The site considered here, on an ACT domain-containing protein from Eubacteriales, poses a problem of mixed chemistry. Its strands, loops and helix expose aromatic and aliphatic side chains among charged and polar ones, and a binder must cover this surface while compensating for the water it displaces. The binder is an antibody Fv, with its heavy chain (HC) and light chain (LC) each numbered sequentially. All structures are computed, and every binding outcome is inferred from them, with no measurement behind it.

Target sequence: MAIRQVSVFVENRPGKLHETLKMIADSGLNIRALSIAETKDFGILRLITSDTPKTIEVLSKESIINTTTVIAAKLEDRVGALCYVLDFLAQAEVNIEYIYAFTASEDFGAYVVIRVDDAQKAEEVLKAHNIPTLCEDDIKDI

Starting Fv: VH: EVQLVESGGGLIQPGGSLRLSCAASGLTLSSNWMHWVRQAPGKGLEWVSVLYTSGNADYADSVKGRFTISRNNSKNTLYLQMNSLRAEDTAIYYCARLARGGLDSWGQGTLVTVSS VL: DIQMTQSPSSVSASVGDRVTITCRASQGDSNYVAWYQQKPGKAPQLLIYATYLLESGVPPRFSGSGSGTDFTLTITSLQPEDFASYYCQQVDEGLRLTFGGGTKVEIK

Backbone model:
């Protein structure tokens, strides 16, 4: 099962990103992965946290947010590991929109967050090639 | 208290130009995502333009190249420069602030009528 | 671009009735929607943001729901002041807005 990313639109102003991250921290939420996609007109903070419903509740009060389906796929720590995973998706004609790193501990292993045009197809492809993926329950207690 | 007051509407012939103003109080334009939204008589709401806090802008396809949104920070006033006006631009024009995914503050609107 | 299809275009109802208005986005898997009320001769007013959160001062008889591409505004006991036009709206990743076509709620 794919996981939900929360996207937060932030003004391009000093301190706004910090205010948003502070809101998350003050709510007792742990950030499992993040990425910042920035245009010169505004930023998009992409988040995976320990509690997606609570993240939505907290941020919706003050911020423009959206949620998006993404896949967290395991990477072996060796040369070409990411290319190996992406080759399977490419062969299946799954378009990759963006990728960012998961903040995992050494015990948990390395994962990447992948946004694709067809999450169900991507999950099936990765499962068929024995590439582990995370579900929402996995990210609660990492 | 946020107040947005539009002005500058009126009757203009096709091909003409008008500049709309939106005077703001209770908010700082350079810190907010500001929009123009229009409503043709008896019709629904149509998004026109956004001015980002950076000072850059985006526009609906129907007005791109003809309309320019801008602001004067010292006067805390938003503008819509409308050139090459057409009959289909006839509408009430509202300025509004985008917050939390919705337009939470609106002006009263100013009417622009484009006819010969 | 995302299209917002709003229905019905009008509804005749009596005071006390339950009224349901729907919006469908042409694409997206977790869009968030705002709802507006507009009385004749007045600017629109925000009722609901983030699909289900009531703007300050909005009576609890208004509620929003939905997910994915399908969104609903419900008035659970229609009052005389609720006869108005209603619009849904979403915001895209460029902060551009798209409105539904509107629903006029009229007294029977």
């Amino acid at each position: 099962m794919a996981i939900r990313q929360v996207s937060v639109f932030v003004e391009n102003r000093p301190g706004k990103l910090h205010e948003t991250l502070k809101m998350i921290a003050d709510s007792g939420l742990n950030i499992r992965a993040l990425s910042i996609a920035e245009t010169k007109d505004f930023g998009i903070l992409r988040l995976i946290t320990s509690d997606t419903p609570k993240t939505i509740e907290v941020l919706s009060k003050e911020s423009i947010i959206n949620t998006t389906t993404v896949i967290a796929a395991k990477l072996e720590d060796r040369v070409g590991a990411l290319c190996y995973v992406l080759d399977f998706l490419a062969q299946a004609e799954v378009n990759i929109e963006y990728i960012y790193a998961f903040t995992a501990s050494e015990d948990f292993g390395a994962y990447v967050v992948i946004r694709v045009d067809d999450a169900q197809k991507a999950e099936e492809v990765l499962k068929a090639h024995n590439i582990p993926t995370l579900c929402e329950d996995d990210i609660k207690d990492i | 208290e946020v107040q947005l007051v539009e002005s500058g509407g009126g009757l203009i012939q096709p091909g003409g130009s008008l500049r709309l103003s939106c005077a703001a109080s209770g908010l700082t334009l350079s810190s907010n995502w500001m929009h123009w939204v229009r409503q043709a008589p008896g019709k629904g709401l149509e998004w026109v333009s956004v001015l980002y806090t950076s000072g850059n802008a985006d526009y609906a396809d129907s007005v791109k190249g003809r309309f320019t949104i801008s602001r004067n920070n010292s006067k805390n006033t938003l503008y819509l420069q409308m050139n090459s006006l057409r009959a289909e631009d006839t509408a009430i024009y509202y300025c509004a602030r985008l917050a939390r995914g919705g337009l939470d503050s609106w002006g009263q609107g100013t009417l622009v009528t484009v006819s010969s | 671009d995302i299209q917002m299809t709003q229905s019905p275009s009008s509804v005749s109802a009596s005071v006390g009735d339950r009224v349901t208005i729907t919006c469908r986005a042409s694409q997206g898997d977790s869009n968030y929607v705002a709802w507006y009320q507009q009385k004749p001769g007045k600017a629109p007013q925000l009722l609901i943001y983030a699909t289900y959160l009531l703007e300050s001062g909005v009576p609890p008889r208004f509620s929003g729901s939905g997910s994915g591409t399908d969104f609903t505004l419900t008035i659970t006991s229609l009052q005389p002041e609720d006869f108005a036009s209603y619009y849904c709206q979403q915001v895209d990743e460029g902060l551009r807005l798209t409105f539904g076509g509107g629903t006029k709620v009229e007294i029977k």

One would expect the LC Y52F mutant to bind about as tightly as the starting design. The tyrosine, in CDR-L2, only grazes target I56, and phenylalanine makes no consistent contact. The hydroxyl appears to contribute little, and the edit is not kept.

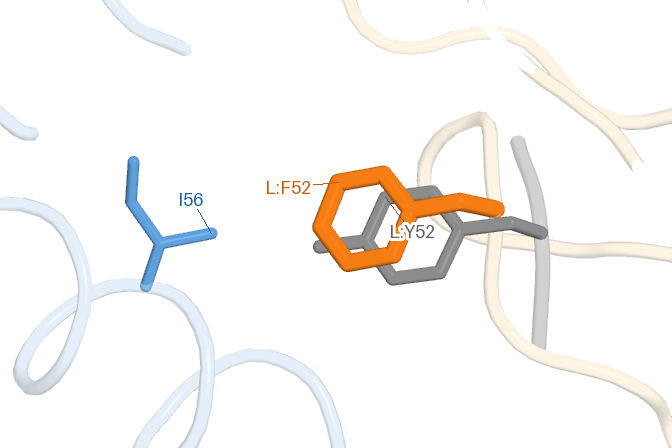
LC Y52F beside target I56, with the old side chain in gray, the new one in orange and the target in blue. Throughout, dashed lines are the polar contacts of just the one model drawn; the text follows the consensus of the predictions, so the two can differ.

With HC S54T, predicted binding improves. The serine in CDR-H2 hydrogen-bonds to target loop residue D41, and threonine preserves that bond while also packing against the aspartate. Its extra methyl group plausibly adds contact without sacrificing the hydroxyl, although HC T53 loses its packing on target E11. This mutant becomes the best design so far.

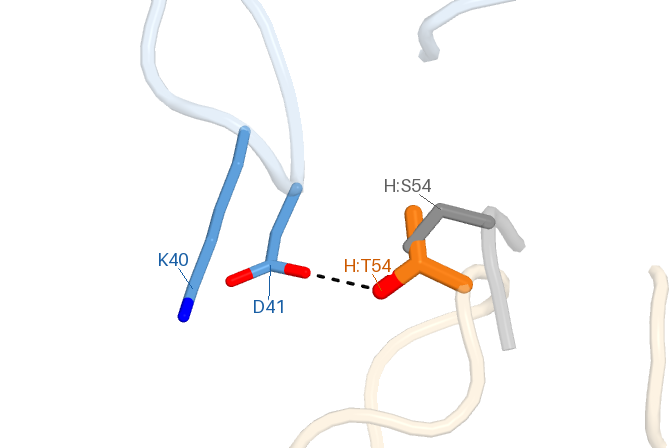
HC S54T with target K40 and D41.

The predicted effect of LC L95T is to weaken binding. In CDR-L3, the leucine lies against target F9 and F42. The mutant cannot be placed reliably on the target, so its contacts are unknown, but a shorter, more polar side chain would probably cover these rings less well. Leucine stays.

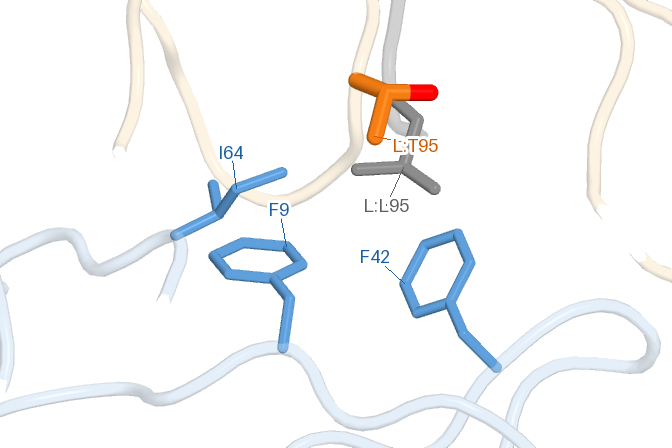
LC L95T with target F9, F42 and I64.

When LC L95F is put into the binder, predicted affinity falls sharply. Again, no dependable model of the complex shows what replaces the leucine's contacts with target F9 and F42. Since phenylalanine is also hydrophobic, the two edits together suggest that size and shape matter here as well as polarity. Leucine is again retained.

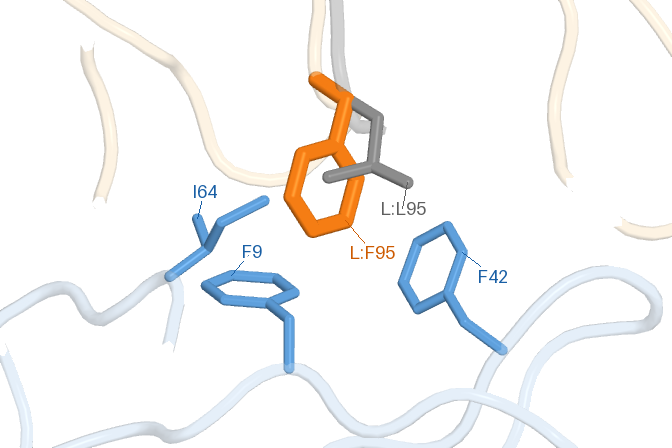
LC L95F with target F9, F42 and I64.

Compared with the best design so far, the LC Y32L mutant is expected to bind more tightly. The CDR-L1 tyrosine rests on target N66 and T67; leucine keeps these contacts, reaches target I65 and forms a hydrogen bond to N66 involving the backbone. Nearby, LC Y49 takes over packing on target S60 as LC L53 shifts to target E57. The smaller side chain may let the loop settle closer to the strand, and the edit is carried forward.

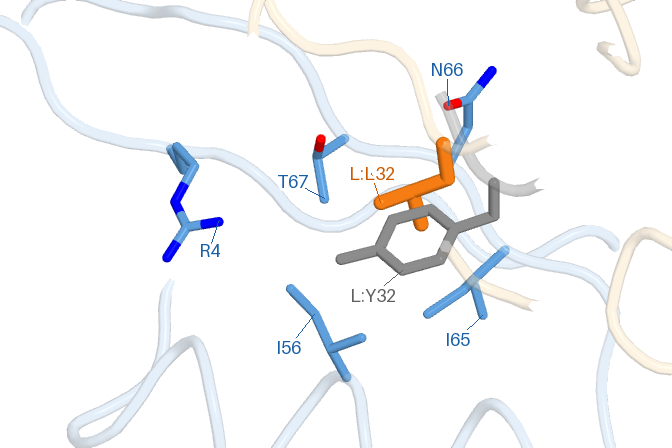
LC Y32L with target R4, I56, I65, N66 and T67.

In the case of LC V91F, modelled binding gets much better. With valine, this CDR-L3 position offers only a backbone hydrogen bond to target N66. Phenylalanine retains it and adds packing against target F9, I64 and N66, so the ring seems to fill a largely hydrophobic space beyond valine's reach. The edit joins HC S54T and LC Y32L in the best design so far.

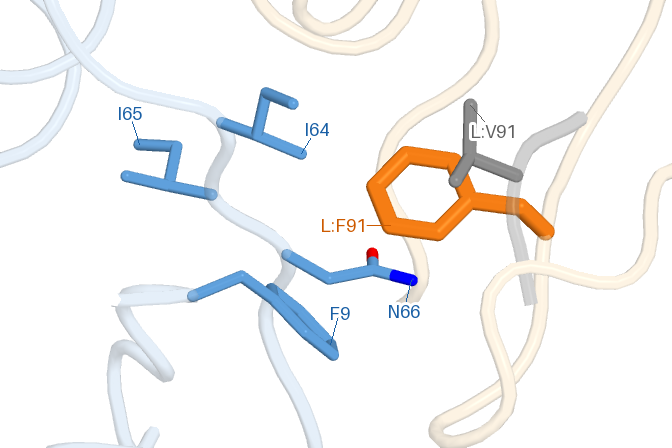
LC V91F with target F9, I64, I65 and N66.

What HC W33N does to predicted binding is weaken it severely. The CDR-H1 tryptophan spreads across target F9, E11, F42 and I64, whereas asparagine merely brushes I64. A small polar amide apparently cannot replace the broad indole face on this patch, and tryptophan is kept.

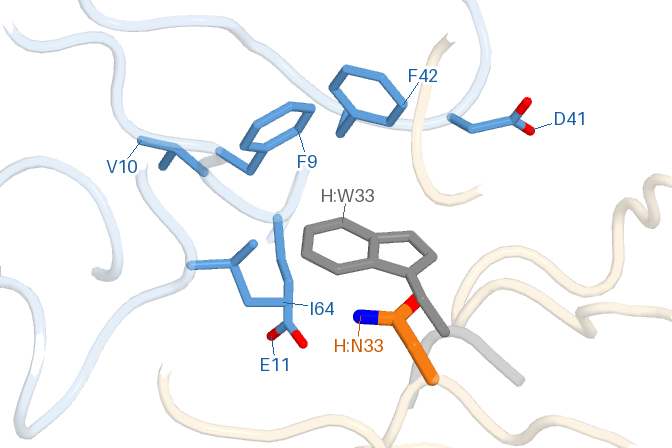
HC W33N with target F9, V10, E11, D41, F42 and I64.

On introducing LC E93N, computed affinity drops steeply. In the best design so far, this CDR-L3 glutamate lies against target I44 and forms a salt bridge with target R46. The shorter, neutral asparagine holds no stable contact. LC S30 gains packing on target T67 and T68, but HC W33 loses target F42, and LC F91 loses both its packing on target F9 and its hydrogen bond to target N66. The salt bridge may therefore help to position the wider interface, and the edit is discarded.

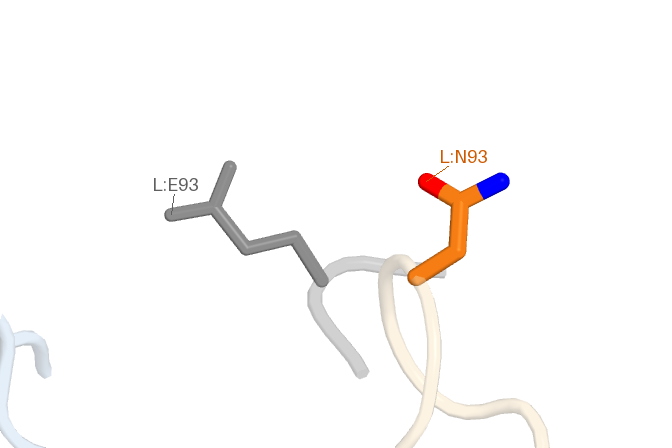
LC E93N, with the old binder superimposed on the new pose and no target residue near enough to be drawn.

One would expect the LC S30H mutant to bind about as well as the best design so far. The CDR-L1 serine makes a backbone hydrogen bond with target T67 and also bonds to target T69, while histidine only skims target N66 and T67. New backbone hydrogen bonds, from LC D29 to target T68 and from LC N31 to target N66 and T67, may offset the loss. Serine remains.

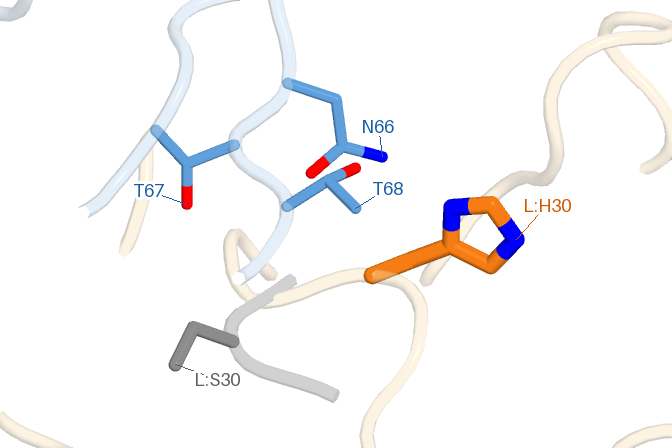
LC S30H with target N66, T67 and T68, the old binder superimposed on the new pose.

With HC Y52S, predicted binding gets much worse. The CDR-H2 tyrosine covers target D41 and F42, but serine reaches only D41. Packing is also lost between HC W33 and target E11, HC T54 and target D41, and LC L95 and target F42, although LC E93 gains target F9. The ring probably supports neighbouring contacts as well as its own, and it is retained.

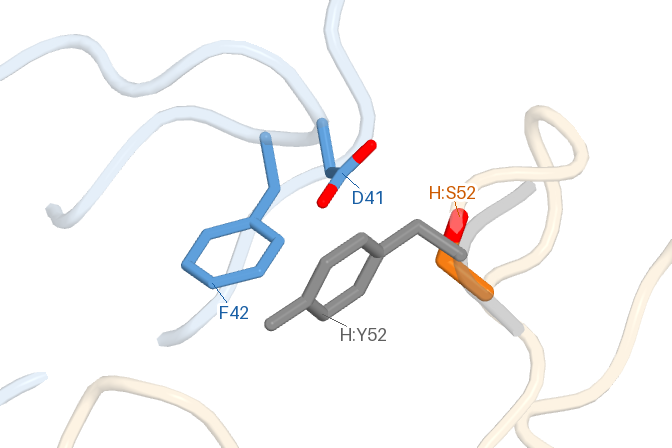
HC Y52S with target D41 and F42.

LC N31G leaves modelled binding essentially as it is. The CDR-L1 asparagine has only glancing contact with target N66 and T67, and glycine is similarly marginal against those residues and target R4. There seems to be little side-chain interaction to lose, and the edit is not adopted.

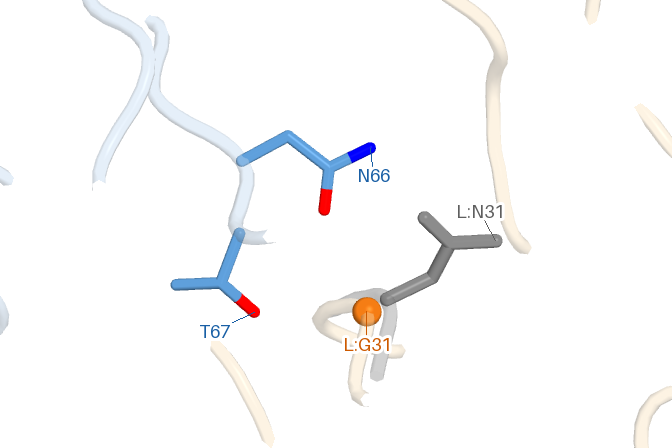
LC N31G with target N66 and T67.

When HC T53Q enters the binder, predicted affinity holds. Threonine in CDR-H2 scarcely reaches target E11 and D41, whereas the longer glutamine lies against E11 and hydrogen-bonds to it. The contacts do not explain why this brings no benefit. Threonine stays.

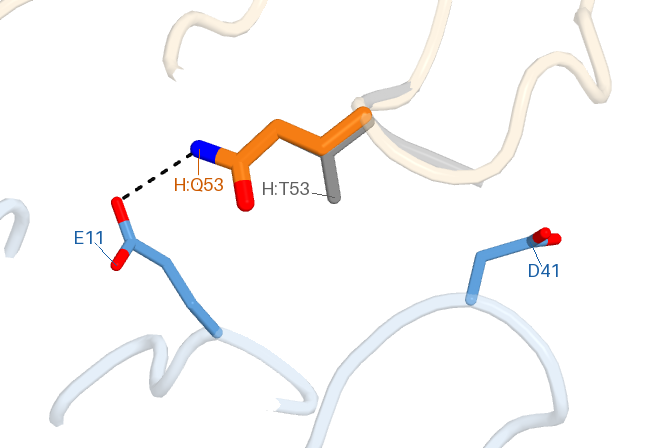
HC T53Q with target E11 and D41.

The HC S31Q mutant is expected to bind about as tightly as the best design so far. The CDR-H1 serine now sits at the fringe of target E11 and R13, and glutamine only grazes E11. Neither appears to bear much of the interaction, so the design is unchanged.

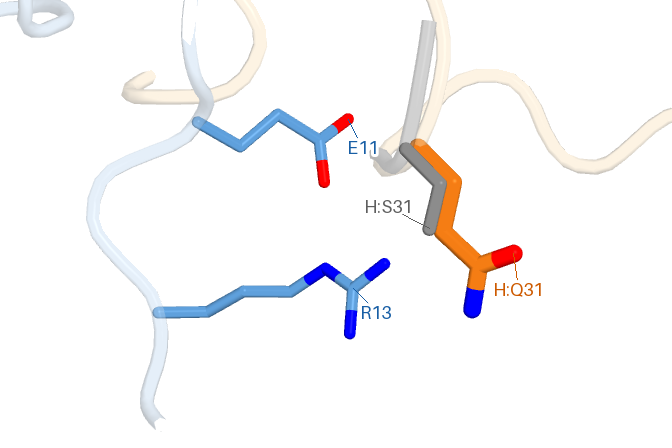
HC S31Q with target E11 and R13.

As for LC F91A, computed binding becomes far worse. Alanine preserves the backbone hydrogen bond to target N66 but gives up the packing on target F9, I64 and N66, while LC D29 gains contact with target T69. Since valine and alanine both make that bond and both fare much worse than phenylalanine, the ring is the likely source of the advantage. Phenylalanine is kept.

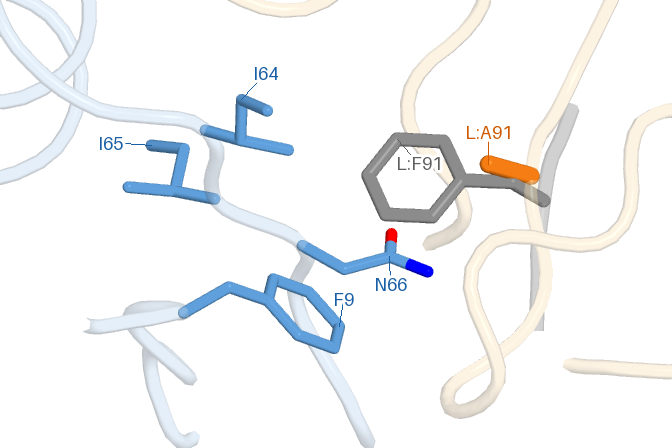
LC F91A with target F9, I64, I65 and N66.

The best design overall combines HC S54T, LC Y32L and LC V91F. Its interface is modelled with confidence, and it is predicted to bind far better than the starting Fv.

Final Fv: VH: EVQLVESGGGLIQPGGSLRLSCAASGLTLSSNWMHWVRQAPGKGLEWVSVLYTTGNADYADSVKGRFTISRNNSKNTLYLQMNSLRAEDTAIYYCARLARGGLDSWGQGTLVTVSS VL: DIQMTQSPSSVSASVGDRVTITCRASQGDSNLVAWYQQKPGKAPQLLIYATYLLESGVPPRFSGSGSGTDFTLTITSLQPEDFASYYCQQFDEGLRLTFGGGTKVEIK

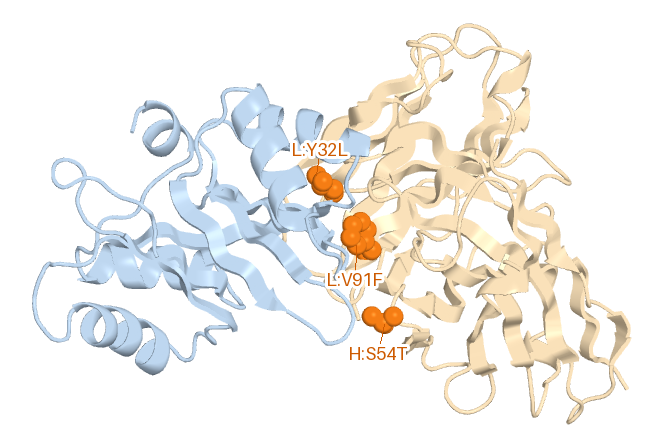
The whole final complex, with the target in pale blue, the binder in pale orange and the side chains that differ from the start as orange spheres.

The predictions favor a binder that covers the hydrophobic patch of target F9, F42 and I64 with well-fitted side chains: aromatic rings at HC 33, HC 52 and LC 91, and leucine at LC 95. Around this patch, they favor leucine at LC 32 against the target strand from I65 to T67, threonine at HC 54 to bond with and pack against target D41, and glutamate at LC 93 to pair with target R46. They are largely indifferent to the edits tried at LC 30, 31 and 52 and HC 31 and 53, even where a hydrogen bond is added. The changes they disfavor are replacing the central aromatics with small residues, exchanging the LC 93 glutamate for a short neutral amide, and making LC 95 either smaller and polar or bulkier and aromatic.